Client: The target is a GCN5-like N-acetyltransferase from Lactobacillales: MRVHTGSETWQHAAALYIRLNVFVLERGIAIEDEFDDNDEPDRVYTVVYSDDGQPAATGRFQTIDDQTMRPGRIATLKAFRGQHLGAQVIVELETYGKAHGYTKSLIHSELTAQGFYERQGYHVVSDIYEEDGVPCVNVAKDL

The starting antibody Fv, with VH and VL each numbered sequentially, is: VH: QVQLVQSGAEVKKPGSSVKVSCKASGGSFSSYAMHWVRQAPGQGLEWIGRILPLFDITNYNQKFKGRATITADKSTSTAYMELSSLRSEDTAVYYCARVDGKIDSLLGYWGQGTLVTVSS VL: QIQLTQSPSSLSASVGDRVTITCSASSSVAEMYWYQQKPGKAPKAWIYYTSNLESGVPSRFSGSGSGTDYTLTISSLQPEDFATYYCQQKNRSRFTFGGGTKVEIK

In silico complex, binder last:
């Protein structure tokens, strides 16, 4: 497995390919809702690639303020699940954020993913809310 | 420096259509979302929809779905919003607005507005 | 679809007053955005991610809130602050604006 964090055109293509498969095709989110204003050309993504060079897992680097990063769009292709790639994506995004002066990370987590983020050292910092009928909670971590 | 210049004011009859243009300069056009927002006289802001020109993907406020059509011409760096079956309550200033690009989903650049008057 | 209710719809205040504007969402949202609009002009981006001031926005402005309840506060109102303020939320790629709060000179 090989990991890259960057904004190259081929990195965008890899990240969006994973999200198309996971969020649009598997979960049924409409294309016009999944790809949003934060997918501009300068956007930074982490992508984990298989030894054969296939994109396997991704996350998008976003920010709230000059100290707080906000990772989002965390996805792993079905064939690559169960290999801790989501955790690896989070670690790589946190490493990128620390290198760029960020000291906190906040994630808008689906409630079903709360335990995954808690195992990464995140803790709940909000009440439960809903986004498009999906229960969510904010989790945060000091970097 | 990004600038958005809209077409001039229009007077339309009920039942007709209007197509407002928004020409961008001073930055990449196709890479950033373009939104359309209207404001009736003495009223607040109302989101109509947006286009991602690079992907040619649109999304609309449900209120306008079926009447509004948002398009983009990358060769001229121009976005369009067409509203059909016009009624008097469609009288408003129509704005185009582009996302900032540095700050997530913030409408950082706005056109000057286009007054569309629907007169009976 | 999430609806935003701003309160009050208008207010009158004097220079130097503390002004607080509220924005209530019909269901919980993750964050809030704010715009300032002066008569005859297009709106200007003002506050993003609930509490971050856009470049050039004076430090007398602040934003706060979570869940359904968000506020914009002006600690000491200045003559240039008389305007209409709009809250805005996003849900994926869809936007909703509040009805606006007009701040007028007393």
């Amino acid at each position: 497995m090989r990991v890259h964090t960057g904004s190259e055109t081929w990195q965008h293509a890899a990240a969006l390919y994973i999200r198309l498969n996971v969020f649009v095709l598997e979960r049924g989110i409409a294309i016009e809702d999944e790809f949003d204003d934060n997918d501009e050309p300068d956007r930074v993504y982490t992508v984990v690639y298989s030894d054969d060079g296939q994109p396997a897992a991704t996350g998008r680097f976003q920010t709230i303020d000059d100290q707080t990063m906000r990772p989002g769009r965390i996805a792993t292709l079905k064939a690559f699940r169960g290999q801790h790639l989501g955790a690896q994506v989070i670690v790589e995004l946190e490493t990128y954020g620390k290198a760029h002066g960020y000291t906190k990370s906040l994630i808008h987590s689906e409630l079903t993913a709360q335990g995954f983020y808690e195992r990464q050292g995140y803790h709940v910092v909000s009440d439960i809310y809903e986004e498009d009928g999906v229960p969510c909670v904010n989790v945060a971590k000091d970097l | 420096q990004v600038q958005l210049v809209q077409s001039g004011a229009e007077v339309k009859k009920p039942g007709s259509s209007v197509k407002v243009s928004c020409k961008a300069s001073g930055g990449s056009f196709s890479s950033y979302a373009m939104h359309w927002v209207r404001q009736a006289p003495g009223q607040g802001l109302e989101w109509i929809g947006r286009i991602l020109p690079l992907f040619d993907i649109t999304n609309y406020n449900q209120k306008f779905k079926g009447r509004a059509t948002i398009t983009a011409d990358k060769s001229t760096s121009t976005a369009y919003m067409e509203l059909s079956s016009l009624r008097s309550e469609d009288t408003a200033v129509y704005y185009c607005a582009r996302v900032d690009g540095k700050i997530d989903s913030l409408l950082g650049y706005w056109g000057q507005g286009t007054l569309v008057t629907v007169s009976s | 679809q999430i609806q935003l209710t701003q309160s009050p719809s208008s207010l009158s205040a004097s220079v130097g007053d503390r002004v607080t504007i509220t924005c209530s969402a019909s269901s919980s949202v993750a964050e809030m955005y704010w715009y300032q609009q002066k008569p005859g002009k297009a709106p200007k981006a003002w506050i993003y991610y609930t509490s971050n001031l856009e470049s050039g926005v004076p430090s007398r402005f602040s934003g706060s809130g979570s869940g359904t309840d968000y506020t914009l506060t002006i600690s000491s109102l200045q003559p240039e602050d008389f305007a209409t303020y709009y809250c805005q939320q996003k849900n994926r790629s869809r936007f909703t604006f509040g009805g606006g709060t007009k701040v007028e000179i007393k």

Consultant: Every structure and binding effect here comes from a computational prediction, with nothing measured.

Client: Summarise the binding consequence of the VL Arg92Lys variant.

Consultant: Greatly reduced binding is predicted. In CDR-L3, Arg92 forms salt bridges with target Glu34 and Asp132 and rests against Ile29 and Asp33, despite the like-charged target Arg73 nearby. Lysine keeps the charge, yet the antibody cannot be placed reliably, suggesting that arginine's broad, hydrogen-bonding tip matters.

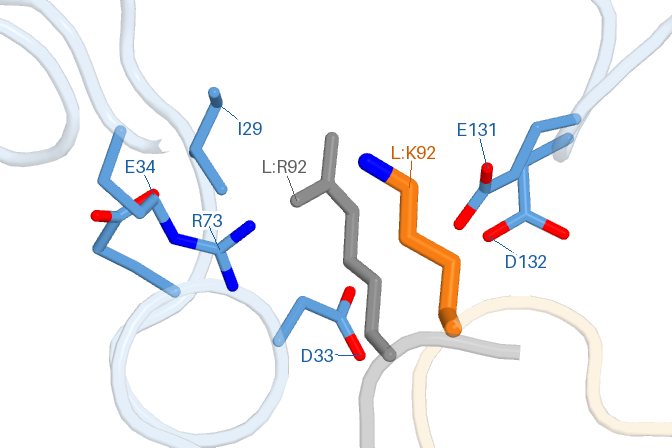
VL Arg92Lys, old side chain gray and new orange, with target Ile29, Asp33, Glu34, Arg73 and Asp132 in blue. Each close-up shows one of several predicted models, with close polar atoms joined by dashes; some don't hold up in repeat predictions, and the text doesn't count them.

Client: Is VL Ser93Phe expected to keep, gain or lose binding?

Consultant: It is likely to lose a great deal. This CDR-L3 serine hydrogen-bonds to the backbone of target Glu32. With phenylalanine, no convincing complex emerges, perhaps because the ring cannot fit so close to the target's main chain.

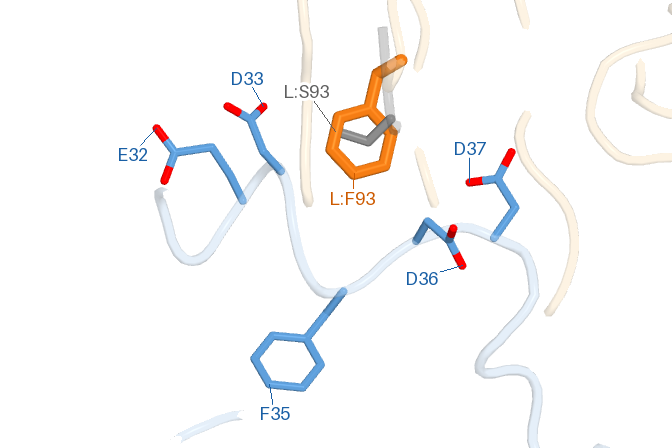
VL Ser93Phe with target Glu32, Asp33, Phe35, Asp36 and Asp37.

Client: Does VH Ile57Leu make the antibody bind better?

Consultant: Yes, predicted binding goes up, and this becomes the running best. In CDR-H2, leucine keeps isoleucine's contacts with target Ile31 and Glu32 and adds Phe35, while VH Phe55 gains contact with target His12. Branching farther from the backbone may suit this partly hydrophobic patch.

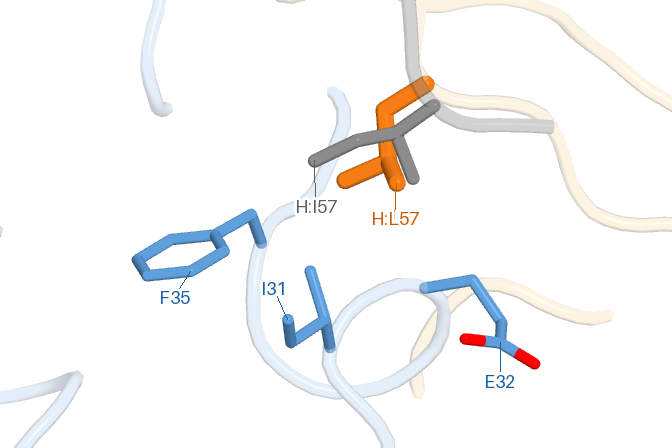
VH Ile57Leu with target Ile31, Glu32 and Phe35.

Client: Summarise what VH Leu52Arg does to binding.

Consultant: Sharply reduced binding is expected. Leu52, also in CDR-H2, lies against target Phe35 and Asp36, and arginine leaves the binding arrangement uncertain. Although the surroundings are acidic, this spot seems to need compact hydrophobic packing more than an opposite charge.

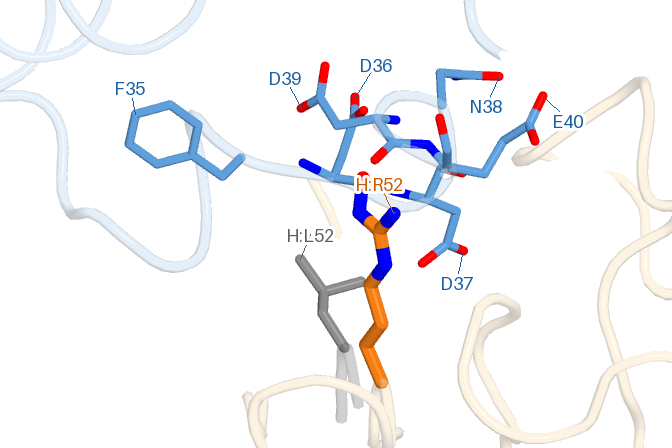
VH Leu52Arg with the target stretch from Phe35 to Glu40.

Client: Should VL Ser28Leu keep, gain or lose binding?

Consultant: It is predicted to lose binding. Serine and leucine both touch target Tyr129 from CDR-L1, so the contacts do not explain the drop.

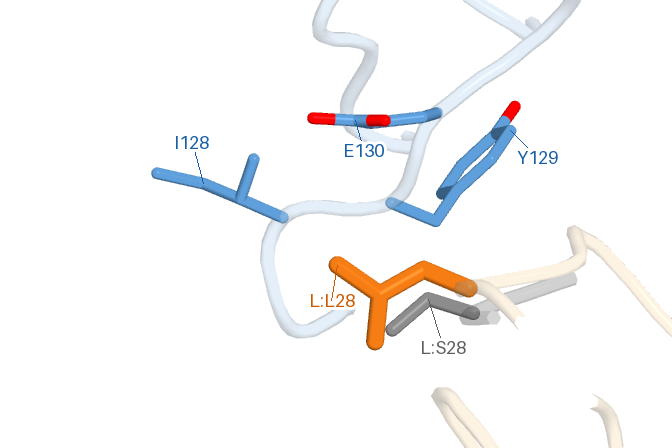
VL Ser28Leu with target Ile128, Tyr129 and Glu130.

Client: Does VL Ala30Trp improve binding?

Consultant: No, it is modelled to bind far worse. Ala30 in CDR-L1 also sits against target Tyr129. Tryptophan yields no dependable complex, plausibly because a space that suits a methyl group cannot hold an indole.

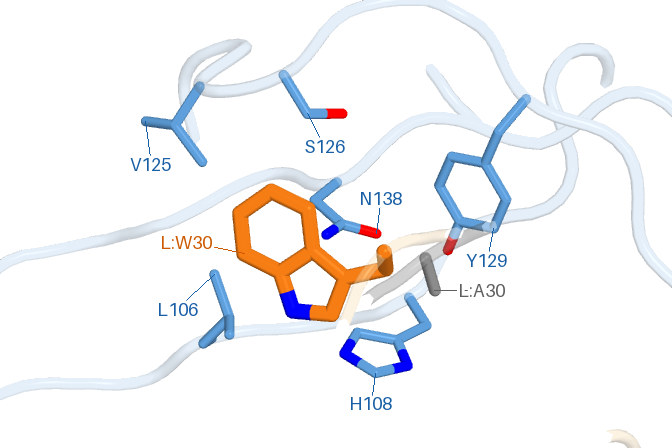
VL Ala30Trp with target Leu106, His108, Tyr129 and Asn138.

Client: Sum up the effect of VH Arg50Leu + VH Asn59Ser.

Consultant: Much weaker predicted binding. Both original CDR-H2 residues hydrogen-bond to the backbone of target Glu32, and Asn59 also bonds to target Asp33. The variant has no trustworthy placement. Leucine's side chain cannot donate such bonds and serine may be too short, but this pair cannot apportion the blame.

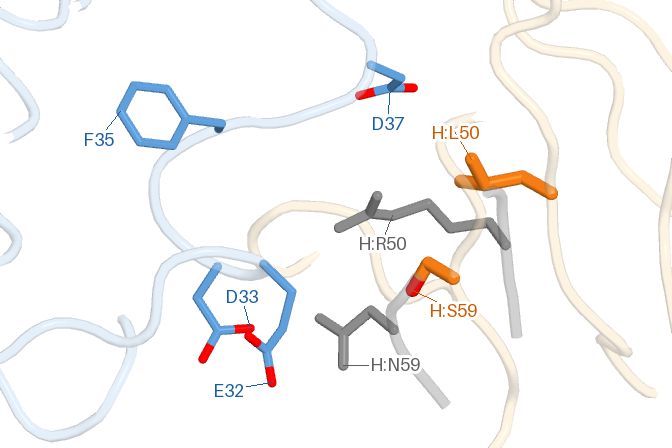
VH Arg50Leu + VH Asn59Ser with target Glu32, Asp33, Phe35 and Asp37.

Client: Is VH Arg50Val expected to keep, gain or lose binding?

Consultant: A large loss is likely. Valine gives up the bond to target Glu32 and makes no lasting contact. VH Leu52, Phe55 and Leu57 lose target Asp36, Asp39 and Ile31, respectively, and new contacts from VL Glu31 and Tyr48 do not compensate. Arg50 appears to hold CDR-H2 against the target.

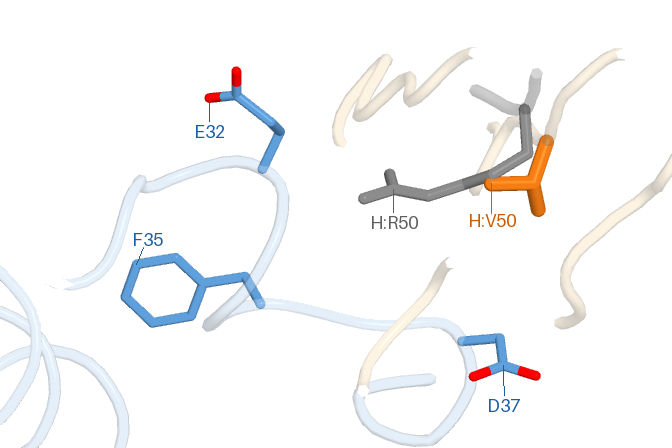
VH Arg50Val with target Glu32, Phe35 and Asp37.

Client: Does VH Gly101Pro + VL Phe95Tyr bind better?

Consultant: No, computed binding stays about the same, so neither mutation is kept. In CDR-H3, glycine grazes target Glu40 and Arg43, and proline only Glu40. In CDR-L3, tyrosine turns a faint contact with target Asp37 into a hydrogen bond, and VL Lys90 and Ser93 gain packing. The added contacts may be worth little, or the mutations may offset each other.

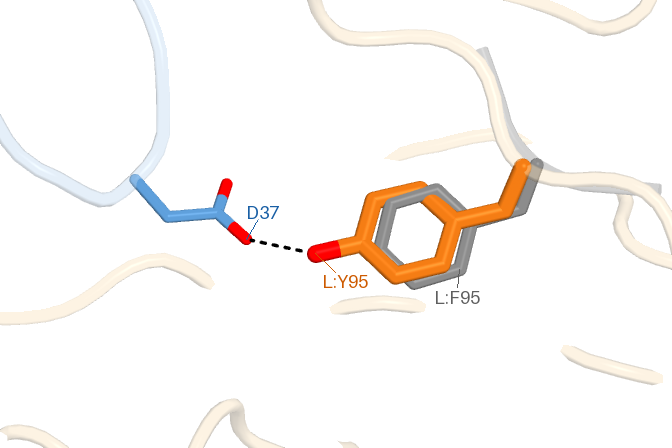
VL Phe95Tyr with target Asp37.

Client: Summarise the binding consequence of VH Ile103Pro.

Consultant: Enhanced binding is predicted, and proline joins VH Leu57 in the running best. Neither isoleucine nor proline holds a steady target contact here. Elsewhere, VL Tyr49 gains packing and a hydrogen bond with target His108, while VH Phe55 loses target Asp39. Proline restricts the backbone, so it may help indirectly by shaping CDR-H3.

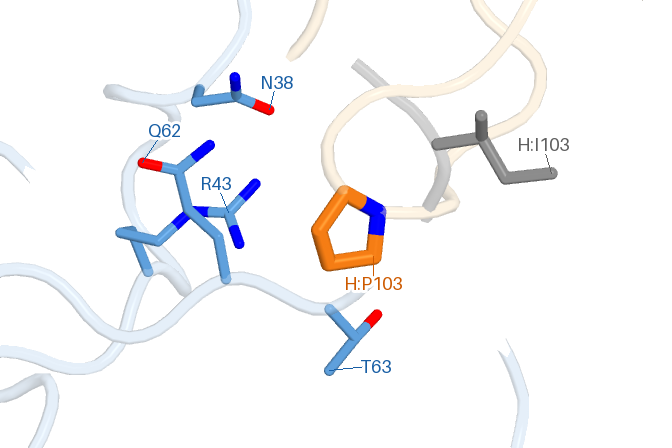
VH Ile103Pro with target Asn38, Arg43, Gln62 and Thr63.

Client: Would VH Pro103Thr keep, gain or lose binding?

Consultant: It is expected to lose heavily. Threonine brushes target Asn38 and Ile64, and VL Glu31 gains a bond to target His108. However, VH Leu52 loses target Phe35, and VH Phe55 loses target His12 and Leu16. These distant changes fit the idea that this loop's shape influences how the whole antibody sits.

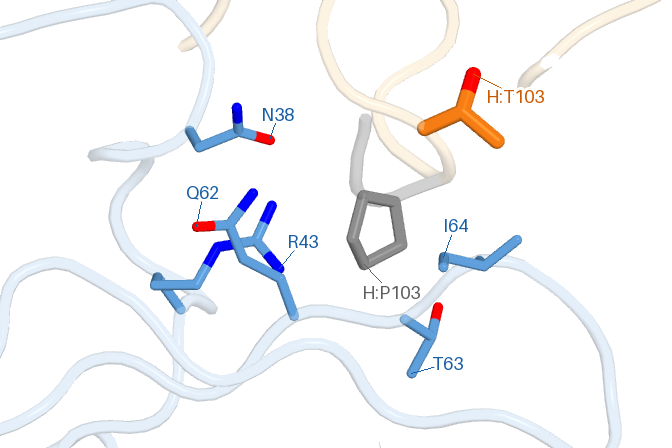
VH Pro103Thr with target Asn38, Arg43, Gln62, Thr63 and Ile64.

Client: Does VH Arg50Gln + VL Asn91Asp strengthen binding?

Consultant: No, predicted binding falls steeply. In the running best, VH Arg50 bonds to the backbone of target Glu32 and Phe35 and forms a salt bridge with Asp37, while VL Asn91 skims target Glu131 and Asp132. The variant settles into no credible complex. Removing a positive charge and adding a negative one could each hurt against this acidic surface.

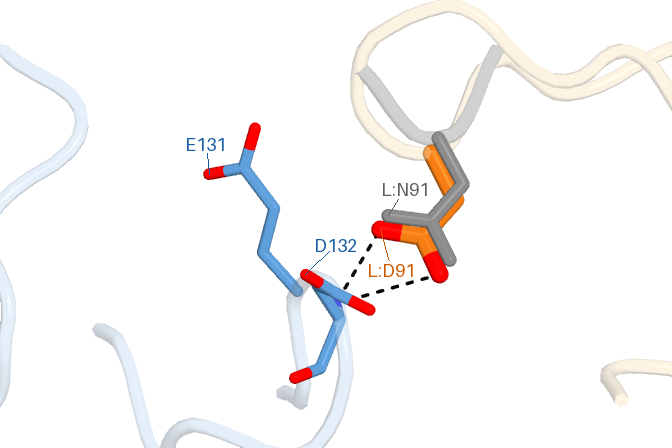
VL Asn91Asp with target Glu131 and Asp132.

Client: Sum up what VL Tyr49Ser means for binding.

Consultant: Greatly reduced binding is expected. From CDR-L2, tyrosine lies against target Ile64, Arg70 and His108 and hydrogen-bonds to that histidine. Serine keeps only a glancing contact with Ile64, presumably lacking the ring's reach and surface.

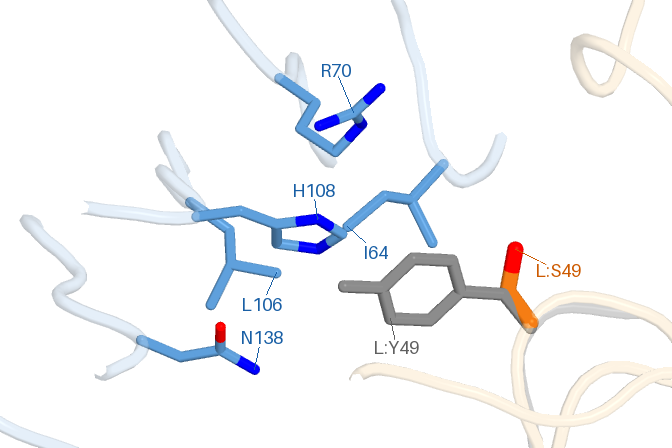
VL Tyr49Ser with target Ile64, Arg70, Leu106, His108 and Asn138.

Client: Is VH Ser105Tyr + VL Asn91Gln expected to keep, gain or lose binding?

Consultant: It is likely to gain binding, and both mutations enter the running best. Where serine has no stable contact, tyrosine in CDR-H3 covers target Asp36, Asp37 and Asn38, hydrogen-bonding to Asp36 and Asn38. Glutamine in CDR-L3 replaces asparagine's marginal contacts with packing against target Glu131 and a bond to the Asp132 backbone.

VL Ser28 and Arg92 gain hydrogen bonds to target Glu130 and Asp132, respectively, and Arg92 no longer lies near target Arg73. Meanwhile, VH Ser31 loses target Pro41, and VL Ser93 loses its bond to target Glu32. Both longer side chains may close gaps, but neither can be credited alone.

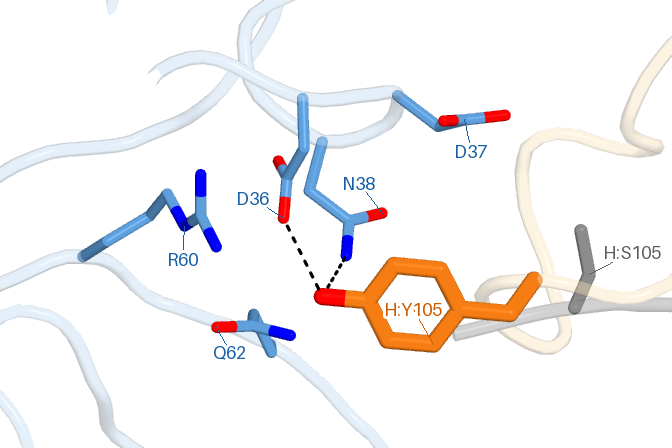
VH Ser105Tyr with target Asp36, Asp37, Asn38, Arg60 and Gln62.

Client: Which design is best overall?

Consultant: The one carrying VH Ile57Leu + VH Ile103Pro + VH Ser105Tyr + VL Asn91Gln. Its interface is confidently modelled, and it is predicted to bind far better than the start: VH: QVQLVQSGAEVKKPGSSVKVSCKASGGSFSSYAMHWVRQAPGQGLEWIGRILPLFDLTNYNQKFKGRATITADKSTSTAYMELSSLRSEDTAVYYCARVDGKPDYLLGYWGQGTLVTVSS VL: QIQLTQSPSSLSASVGDRVTITCSASSSVAEMYWYQQKPGKAPKAWIYYTSNLESGVPSRFSGSGSGTDYTLTISSLQPEDFATYYCQQKQRSRFTFGGGTKVEIK

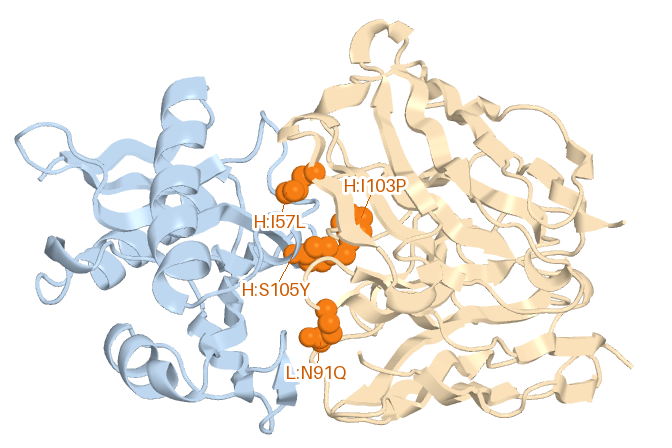
The final complex, target pale blue and binder pale orange, with side chains that differ from the start as orange spheres.

Client: What does this target want from a binder?

Consultant: The predictions favor hydrogen-bond donors and well-placed positive charges along the target's acidic stretch from Glu32 to Asp37. Arginine at VH 50 and VL 92 has direct support from single mutations, while VH His35, VH Asn59 and VL Arg94 are supported mainly by their contacts.

They also favor leucine at VH 52 and 57 around target Phe35, tyrosine at VL 49 against target Ile64 and His108, and proline at VH 103, probably for loop shape. Tyrosine at VH 105 and glutamine at VL 91 are favored as a pair.

They argue against bulky rings at VL 30 and 93, leucine at VL 28, arginine at VH 52, threonine at VH 103 and trimming VL Tyr49 to serine. Charge matching alone appears insufficient, since even lysine fails to stand in for VL Arg92.